A binder for this site on the CATRA-Associated Small Protein domain-containing protein from Cryptosporangium has to satisfy several kinds of chemistry at once. The helices there mix acidic and basic side chains with patches of hydrocarbon, and the neighboring loops offer backbone groups for hydrogen bonding. Covering such a surface means displacing water from polar groups that then need new partners.

The target sequence is: MPGSESVSTLPAHLVDEFRHVLADLSGRWLLPSADWEAVESWVGRGEDALRTGDRDEFTQVVRELAFYGSGRAVDASRGSREGPPPRLRERTRRIIHTLRPPAHDEPR

The starting design, a 73-residue minibinder, is: MIEELKKLSDEEIKKLREYFYLQEQGRYSEEQEEIVELGEEYMKVYLGGKGYKDLTDEEFFYVQRRKRDILAA

Predicted complex (target, then binder):
């Protein structure tokens, strides 16, 4: 009987995309404060999906997060834009560290 | 697969890189408006008229990887 080996229940490529999006948002994105609240909620859902191995939920999370960086058009009626709140910045740093691939040592 | 993103000229890559940077900043000056308009047109063509939400998972993540590569170029 083929067993699912732990972390590999989510495709490594998808986990890499999550890690990259978190790095992008921490380093480059400027968003209104309300958008950061939504982003933090999605990040939490992503962590939950990682723990449960829920591929469909995790995929949705990564796509929704990436969408925030895909051209929230300039809108003069929206408040000022800012980087991520400190707590979110720290949370993403921890997640990225946890998801960093080990020195990738392919079994032979 | 969105094959048109594989066929970019060096000039198209340069213009898309500028557009993607402005996209992530969420604002741009009047002097940068042409860059944004051109980038919007390019992406509409490359996505076949679809919005990002209409892409399959495979298409979406390919576009994200390509965007990341272009930004890093």
């Amino acid at each position: 009987m083929p067993g699912s080996e732990s972390v590999s229940t989510l495709p490594a490529h998808l986990v890499d995309e999550f890690r990259h999006v978190l790095a992008d948002l921490s380093g480059r994105w400027l968003l209104p404060s309300a958008d950061w609240e939504a982003v933090e909620s999605w990040v939490g859902r992503g962590e939950d999906a990682l723990r449960t191995g829920d591929r469909d939920e995790f995929t949705q999370v990564v796509r929704e997060l990436a969408f925030y960086g895909s051209g929230r058009a300039v809108d003069a009626s929206r408040g000022s834009r800012e980087g991520p709140p400190p707590r979110l910045r720290e949370r993403t740093r921890r997640i990225i560290h946890t998801l960093r691939p080990p020195a990738h040592d392919e079994p032979r | 697969m969105i094959e048109e993103l594989k066929k970019l000229s060096d000039e198209e890559i340069k213009k898309l890189r500028e557009y993607f940077y402005l996209q992530e900043q969420g604002r741009y000056s009047e002097e940068q408006e042409e860059i944004v308009e051109l980038g919007e047109e390019y992406m509409k063509v490359y996505l076949g008229g679809k919005g990002y939400k209409d892409l399959t998972d495979e298409e979406f993540f390919y576009v994200q990887r390509r965007k990341r590569d272009i930004l890093a170029a």

Every complex described here is a model, and every binding outcome is a prediction drawn from those models, with nothing measured.

The binder meets the target in two regions. The end of its helix 2 and the following loop lie against the target's R28, W29 and S70. Its helix 4 and the preceding loop cover the target's helical face, from E17 and D24 across to R63 and F67. Substitutions always refer to the binder, and each mutant is built on and compared with the current lead, initially the starting design.

With K67L, predicted affinity falls sharply. The lysine, on helix 4, hydrogen bonds to the backbone of the target's G69, and the mutant has no reliably modeled binding position. Leucine's side chain cannot donate a hydrogen bond, so the likely cost is leaving that backbone without its partner.

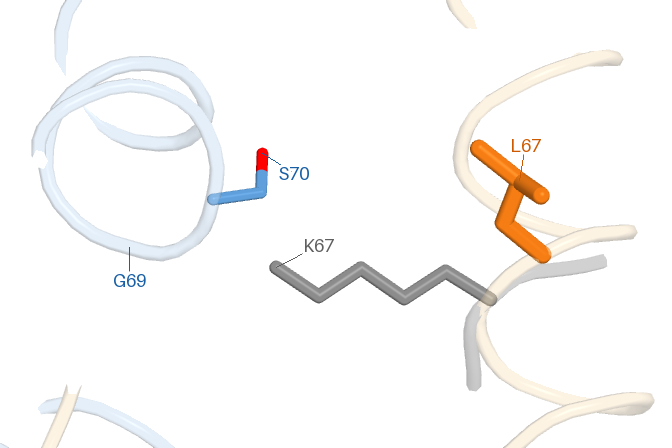
K67L near the target's G69 and S70, with the old side chain in gray, the new one in orange and target residues in blue. Dashes in these pictures mark polar contacts in a single prediction; some don't hold up in repeat predictions, and the text doesn't count them.

Q23G+F60Q also brings a large fall in predicted affinity, and the binder's placement becomes uncertain. In the lead, Q23 on helix 2 rests against the target's S70 and hydrogen bonds to its backbone, while F60 on helix 4 lies over the target's R63 and A66. Glycine removes one side chain and tends to loosen a helix, and glutamine replaces a nonpolar ring with an amide. Either could be responsible.

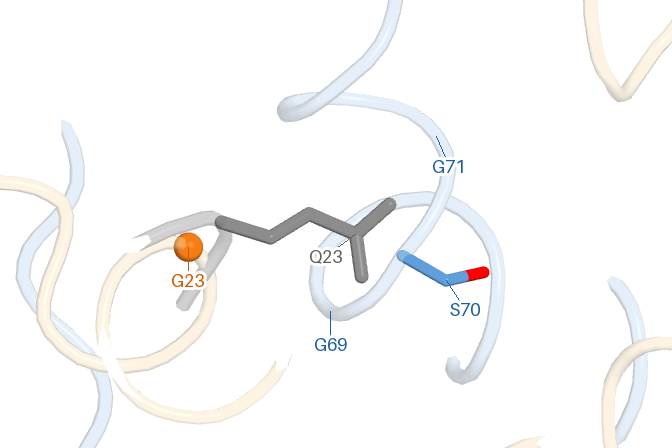
Q23G beside the target's G69, S70 and G71.

For D57A+F60A, predicted affinity falls steeply, again without a dependable pose. D57, on helix 4, normally sits against the target's T59 and forms a salt bridge with its R63. The two alanines take away both the countercharge for that arginine and the ring lying on it, though their separate costs are unknown.

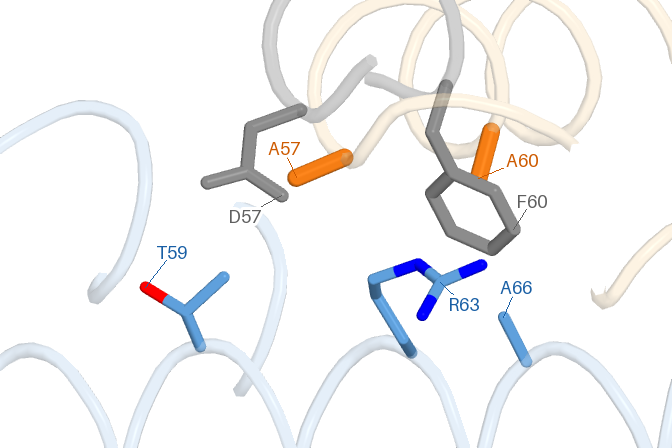
D57A+F60A with the target's T59, R63 and A66.

D57V alone makes predicted affinity fall a long way, and no convincing complex emerges. Valine is close to aspartate in size and could in principle still touch the target's T59, but it cannot pair with R63. Since alanine also lacks the charge, the loss of that salt bridge is a plausible explanation for both mutants.

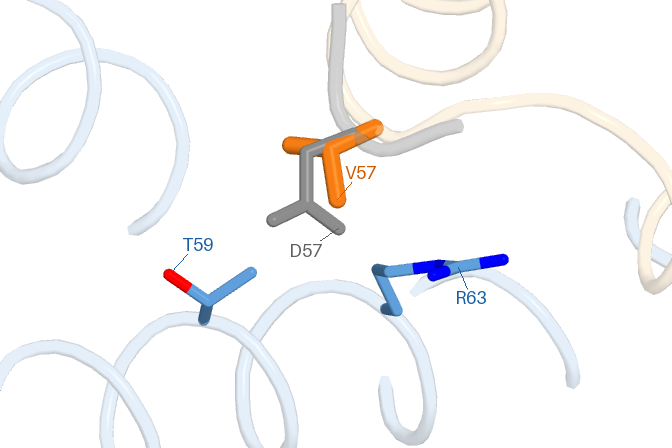
D57V next to the target's T59 and R63.

Predicted affinity falls with E24L+Y52H. On helix 2, the binder's E24 forms a salt bridge with the target's R28 and leans on W29, whereas leucine only grazes that area. Histidine at loop position 52 keeps the backbone hydrogen bond to the target's R63 and the contact with F67, but lacks tyrosine's contact with S70. The binder's Q25 and K67 also lose their hydrogen bonds to the target backbone, and its Y28 leaves the target's V74. The damage is widespread and cannot be assigned to one substitution.

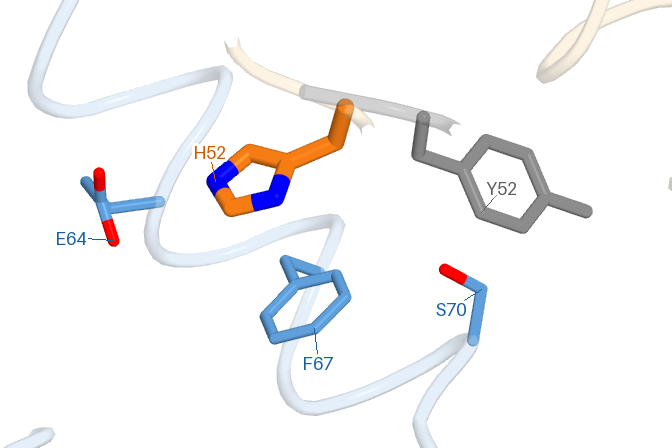
Y52H among the target's E64, F67 and S70.

F61L makes predicted affinity fall. From helix 4, the phenylalanine fills a patch formed by the target's L14, E17, T59, V62 and R63, of which leucine retains only L14. The neighbors adjust: the binder's F60 picks up the target's V62, its Q64 trades contact with A66 for a hydrogen bond to E17, and its K67 lets go of G69. Hydrophobicity alone seems insufficient here, probably because it takes a broad ring to span the patch.

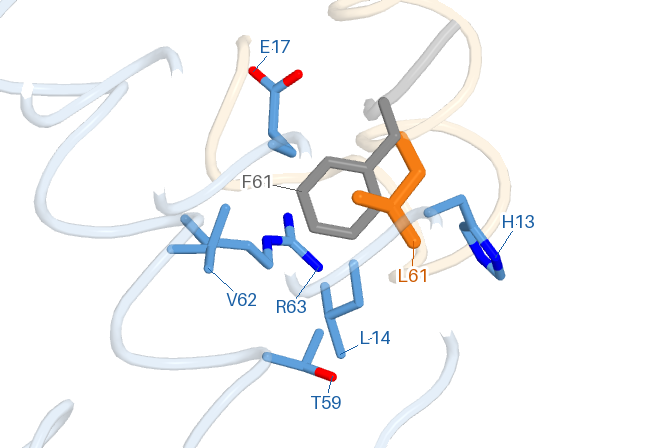
F61L at the patch around the target's L14, E17, T59, V62 and R63.

With F61K, the fall in predicted affinity is large, and the model cannot settle on a pose. Lysine might seem a reasonable partner for the target's E17, but it would bring a positive charge near R63 and the nonpolar L14 and V62. Its narrow chain is presumably a poor replacement for the ring as well.

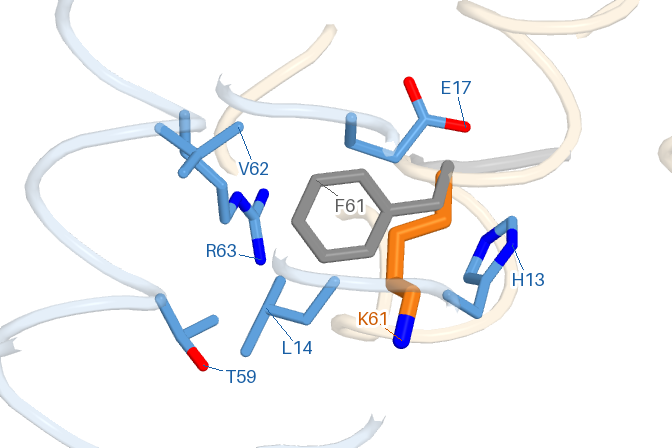
F61K laid onto the earlier design's pose, with the target's L14, E17, V62 and R63.

G26I+F60L sends predicted affinity falling sharply and leaves the docking unresolved. G26, in the loop after helix 2, makes a backbone hydrogen bond to the target's R81, and a branched isoleucine may not tolerate the backbone shape that glycine allows. Leucine at 60 offers less flat surface to the target's R63 and A66. Each mutant lacking F60 has fared badly, but always with a second substitution, so the evidence for that ring is circumstantial.

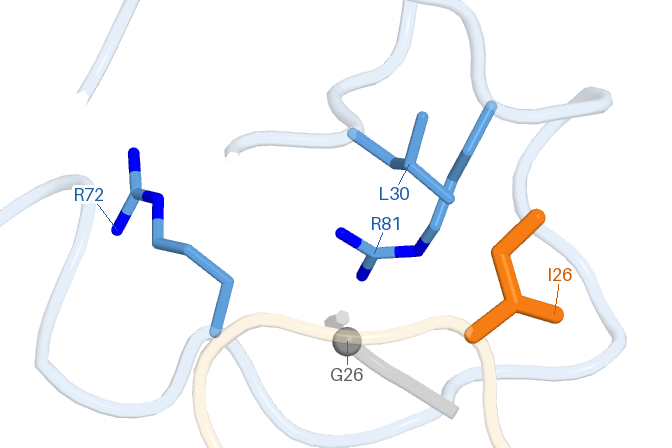
G26I laid onto the earlier design's pose, near the target's L30, R72 and R81.

Q23I+R65F gives a fall in predicted affinity. Isoleucine still touches the target's S70 but cannot make glutamine's hydrogen bond to its backbone. On helix 4, R65 only brushes the target's E17, and the phenylalanine finds no lasting contact. The binder's G26 also loses the target's R81, and its F61 loses R63. The pair appears to give up polar interactions without gaining useful packing.

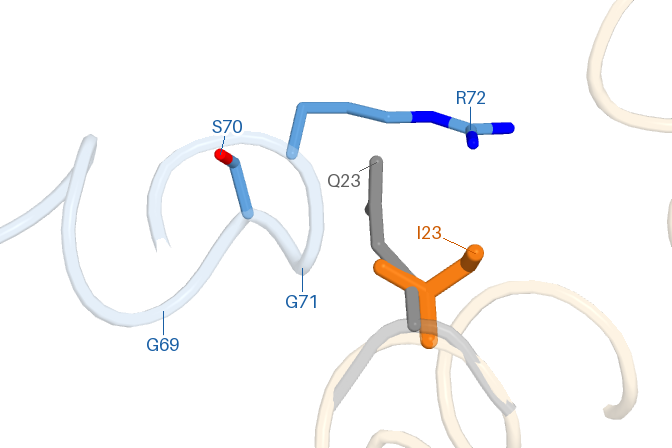
Q23I against the target's loop from G69 to R72.

Under F61N, predicted affinity falls steeply and no trustworthy pose remains. Asparagine is both small and polar, ill suited to covering the target's L14 and V62. The series at position 61 suggests that shrinking the nonpolar side chain is costly, and making it polar or charged costlier still.

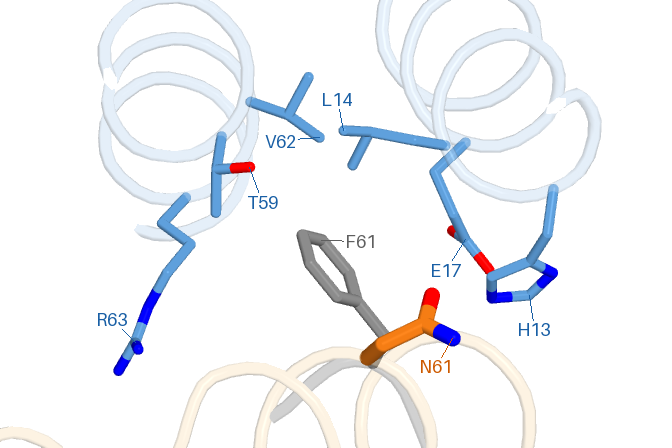
F61N laid onto the earlier design's pose, with the target's L14, E17, T59 and V62.

Predicted affinity falls for R68H. The arginine, on helix 4, forms salt bridges with the target's E17 and D24 and lies against H20. Histidine keeps the same partners, but the salt bridges become hydrogen bonds. The binder's Q64 gains a hydrogen bond to the target's E17 and its K67 touches S70, while F61 loses contact with R63. These acids apparently prefer a full positive charge to a mostly neutral imidazole.

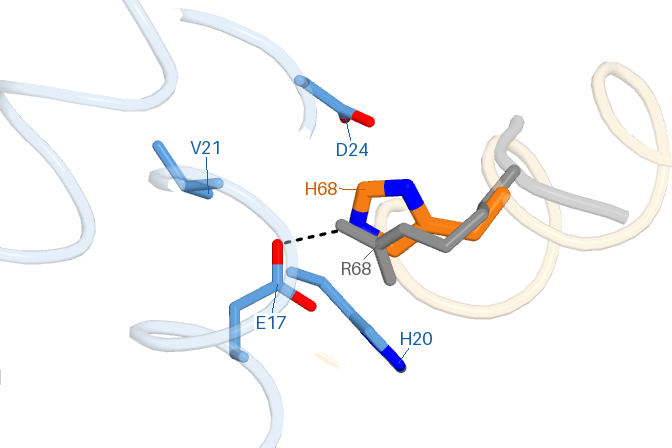
R68H facing the target's E17, H20, V21 and D24.

E24L+K67N produces a large fall in predicted affinity, with no well-defined complex. Leucine again removes the charge paired with the target's R28. Asparagine can donate a hydrogen bond, but may be too short to reach the target's G69 as lysine does. That would fit the K67L result, although this pair does not isolate the effect.

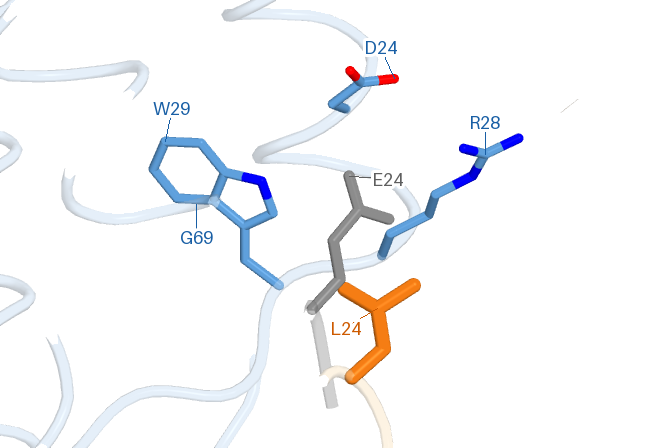
E24L near the target's D24, R28, W29 and G69.

With Y28N+T56N, predicted affinity rises. Both are loop positions. The binder's Y28 rested on the target's V74, and the asparagine has no persistent contact, while position 56 only skims the target's R63 before and after. Elsewhere, the binder's E24 gains a hydrogen bond to the target's W29, and its G26 loses the one to R81. The loops may let helix 2 seat better, but the contacts do not clearly explain the gain or say which substitution supplies it. This mutant becomes the current lead, and both asparagines are carried forward.

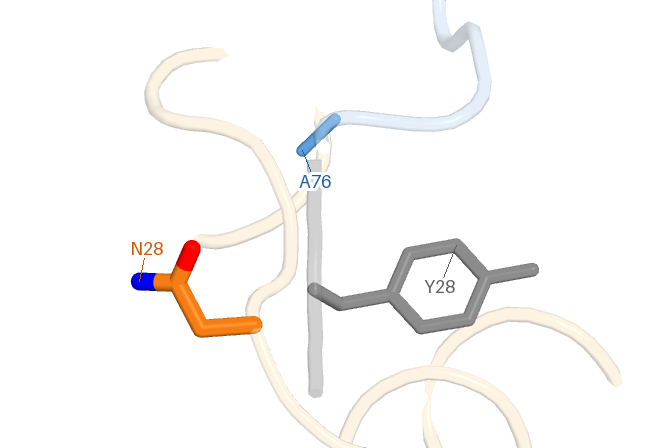
Y28N near the target's A76, with the old binder laid onto the new pose.

On that background, Q23H+Q25L makes predicted affinity fall sharply, and the pose is no longer credible. In the lead, Q23 hydrogen bonds to the backbone of the target's S70, while Q25, also on helix 2, bonds to the backbone of R28 and touches L30. Histidine may lack the right geometry for the first bond, and a leucine side chain cannot make the second, however well it might suit L30. Their shares of the loss are unknown.

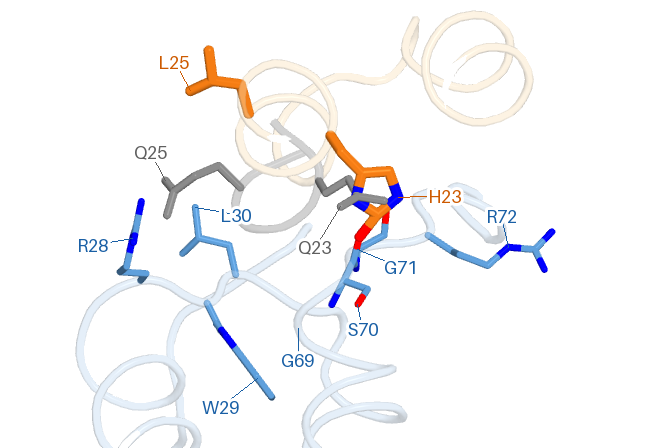
Q23H+Q25L with the target's R28, W29, L30 and S70.

For R27M+Q64D, predicted affinity also falls a long way. Methionine removes a positive loop charge near the target's R81, which ought to relieve repulsion, but makes no stable contact itself. On helix 4, Q64 lay against the target's A66, whereas aspartate puts a negative charge near E17. The salt bridge that the binder's R65 makes with E17 in the current lead disappears too. Repulsion at 64 is the more obvious suspect, though it is not tested alone.

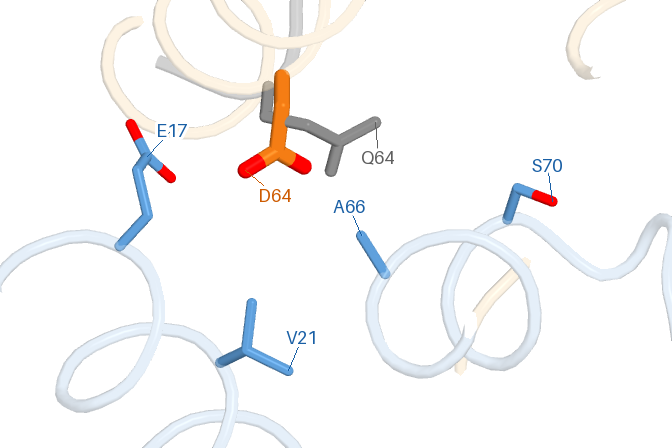
Q64D among the target's E17, V21, A66 and S70.

E24Q causes predicted affinity to fall. In the current lead, the glutamate pairs with the target's R28, hydrogen bonds to W29, rests against both and against G69, and makes a backbone-to-backbone hydrogen bond with L30. Glutamine keeps the backbone bond and the packing against R28 and W29, but loses the rest. The binder's R65 and R68 also lose salt bridges to the target's E17 and D24, respectively. With shape nearly unchanged, the charge seems to matter, even though it sits near the target's own D24.

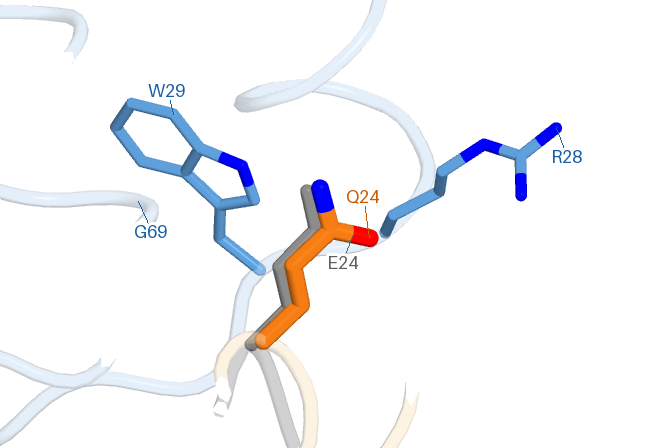
E24Q beside the target's R28, W29 and G69.

Predicted affinity likewise falls with E24T. Threonine touches the target's W29 and G69 and preserves the backbone bond to L30, but loses R28 and the hydrogen bond to W29. The salt bridge from the binder's R68 to the target's D24 again goes, suggesting that position 24 also influences how helix 4 sits.

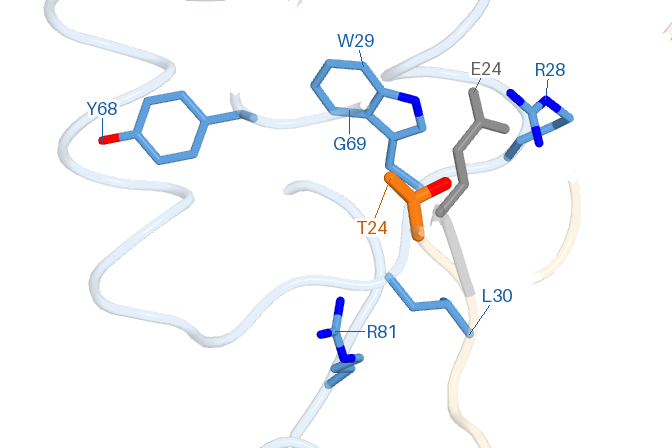
E24T with the target's R28, W29, L30 and G69.

With E24S, predicted affinity falls as well. Serine retains only the backbone bond to the target's L30, while the binder's Y52 loses the target's F67 and its R68 loses the salt bridge to D24. Every replacement tried at 24 is uncharged, and the simplest inference is that none can stand in for the carboxylate paired with the target's R28.

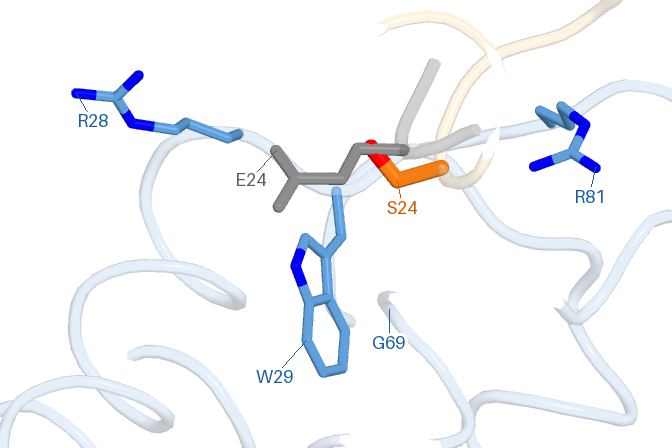
E24S near the target's R28, W29, G69 and R81.

Q25R makes predicted affinity rise. Like glutamine, the arginine hydrogen bonds to the backbone of the target's R28 and lies against L30. A charged donor on a longer chain may serve both roles better, but the unchanged partners leave the reason open. The substitution is kept.

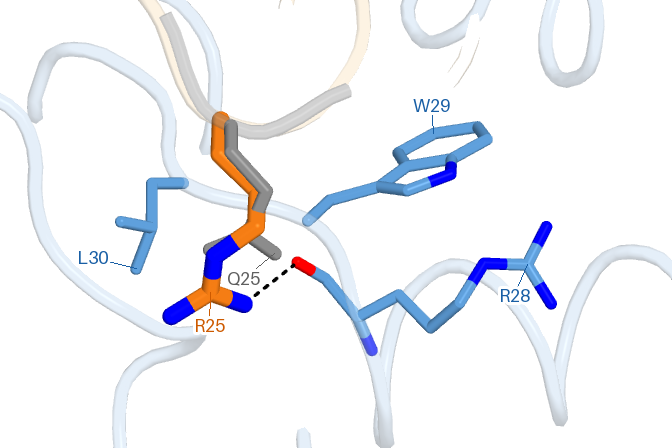
Q25R alongside the target's R28, W29 and L30.

The best design overall is therefore Q25R+Y28N+T56N, with a confidently modeled interface and a predicted affinity far above that of the start.

Its sequence is: MIEELKKLSDEEIKKLREYFYLQERGRNSEEQEEIVELGEEYMKVYLGGKGYKDLNDEEFFYVQRRKRDILAA

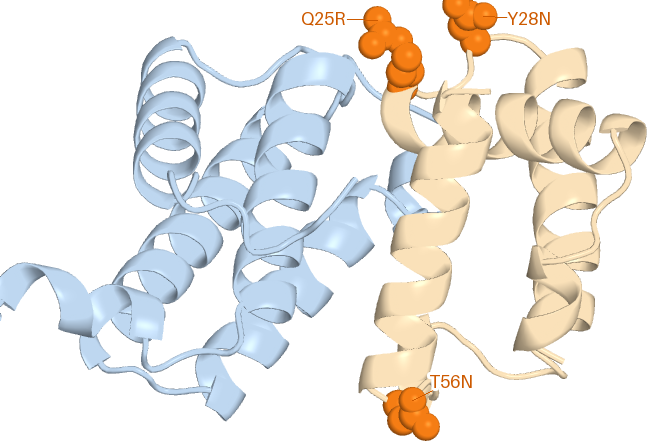
The whole final complex, with the target in pale blue, the binder in pale orange and the side chains changed by Q25R+Y28N+T56N as orange spheres.

For this target, the predictions favor a broad aromatic ring at binder position 61, over the target's L14 and V62, surrounded by well-matched charges. These are aspartate at 57 for the target's R63, arginine at 68 for its E17 and D24, and glutamate at 24 for its R28 and W29. They also favor long hydrogen-bond donors for the target's backbone, with lysine at 67 for G69 and arginine at 25 for R28. On the weaker evidence of paired substitutions, they support keeping the binder's Q23, Y52, F60 and Q64, and using asparagines at 28 and 56, where little direct contact is made. They disfavor shrinking the ring at 61 or making it polar, neutralizing the paired charges, replacing polar anchors with hydrocarbon and, probably, placing an acid near the target's E17.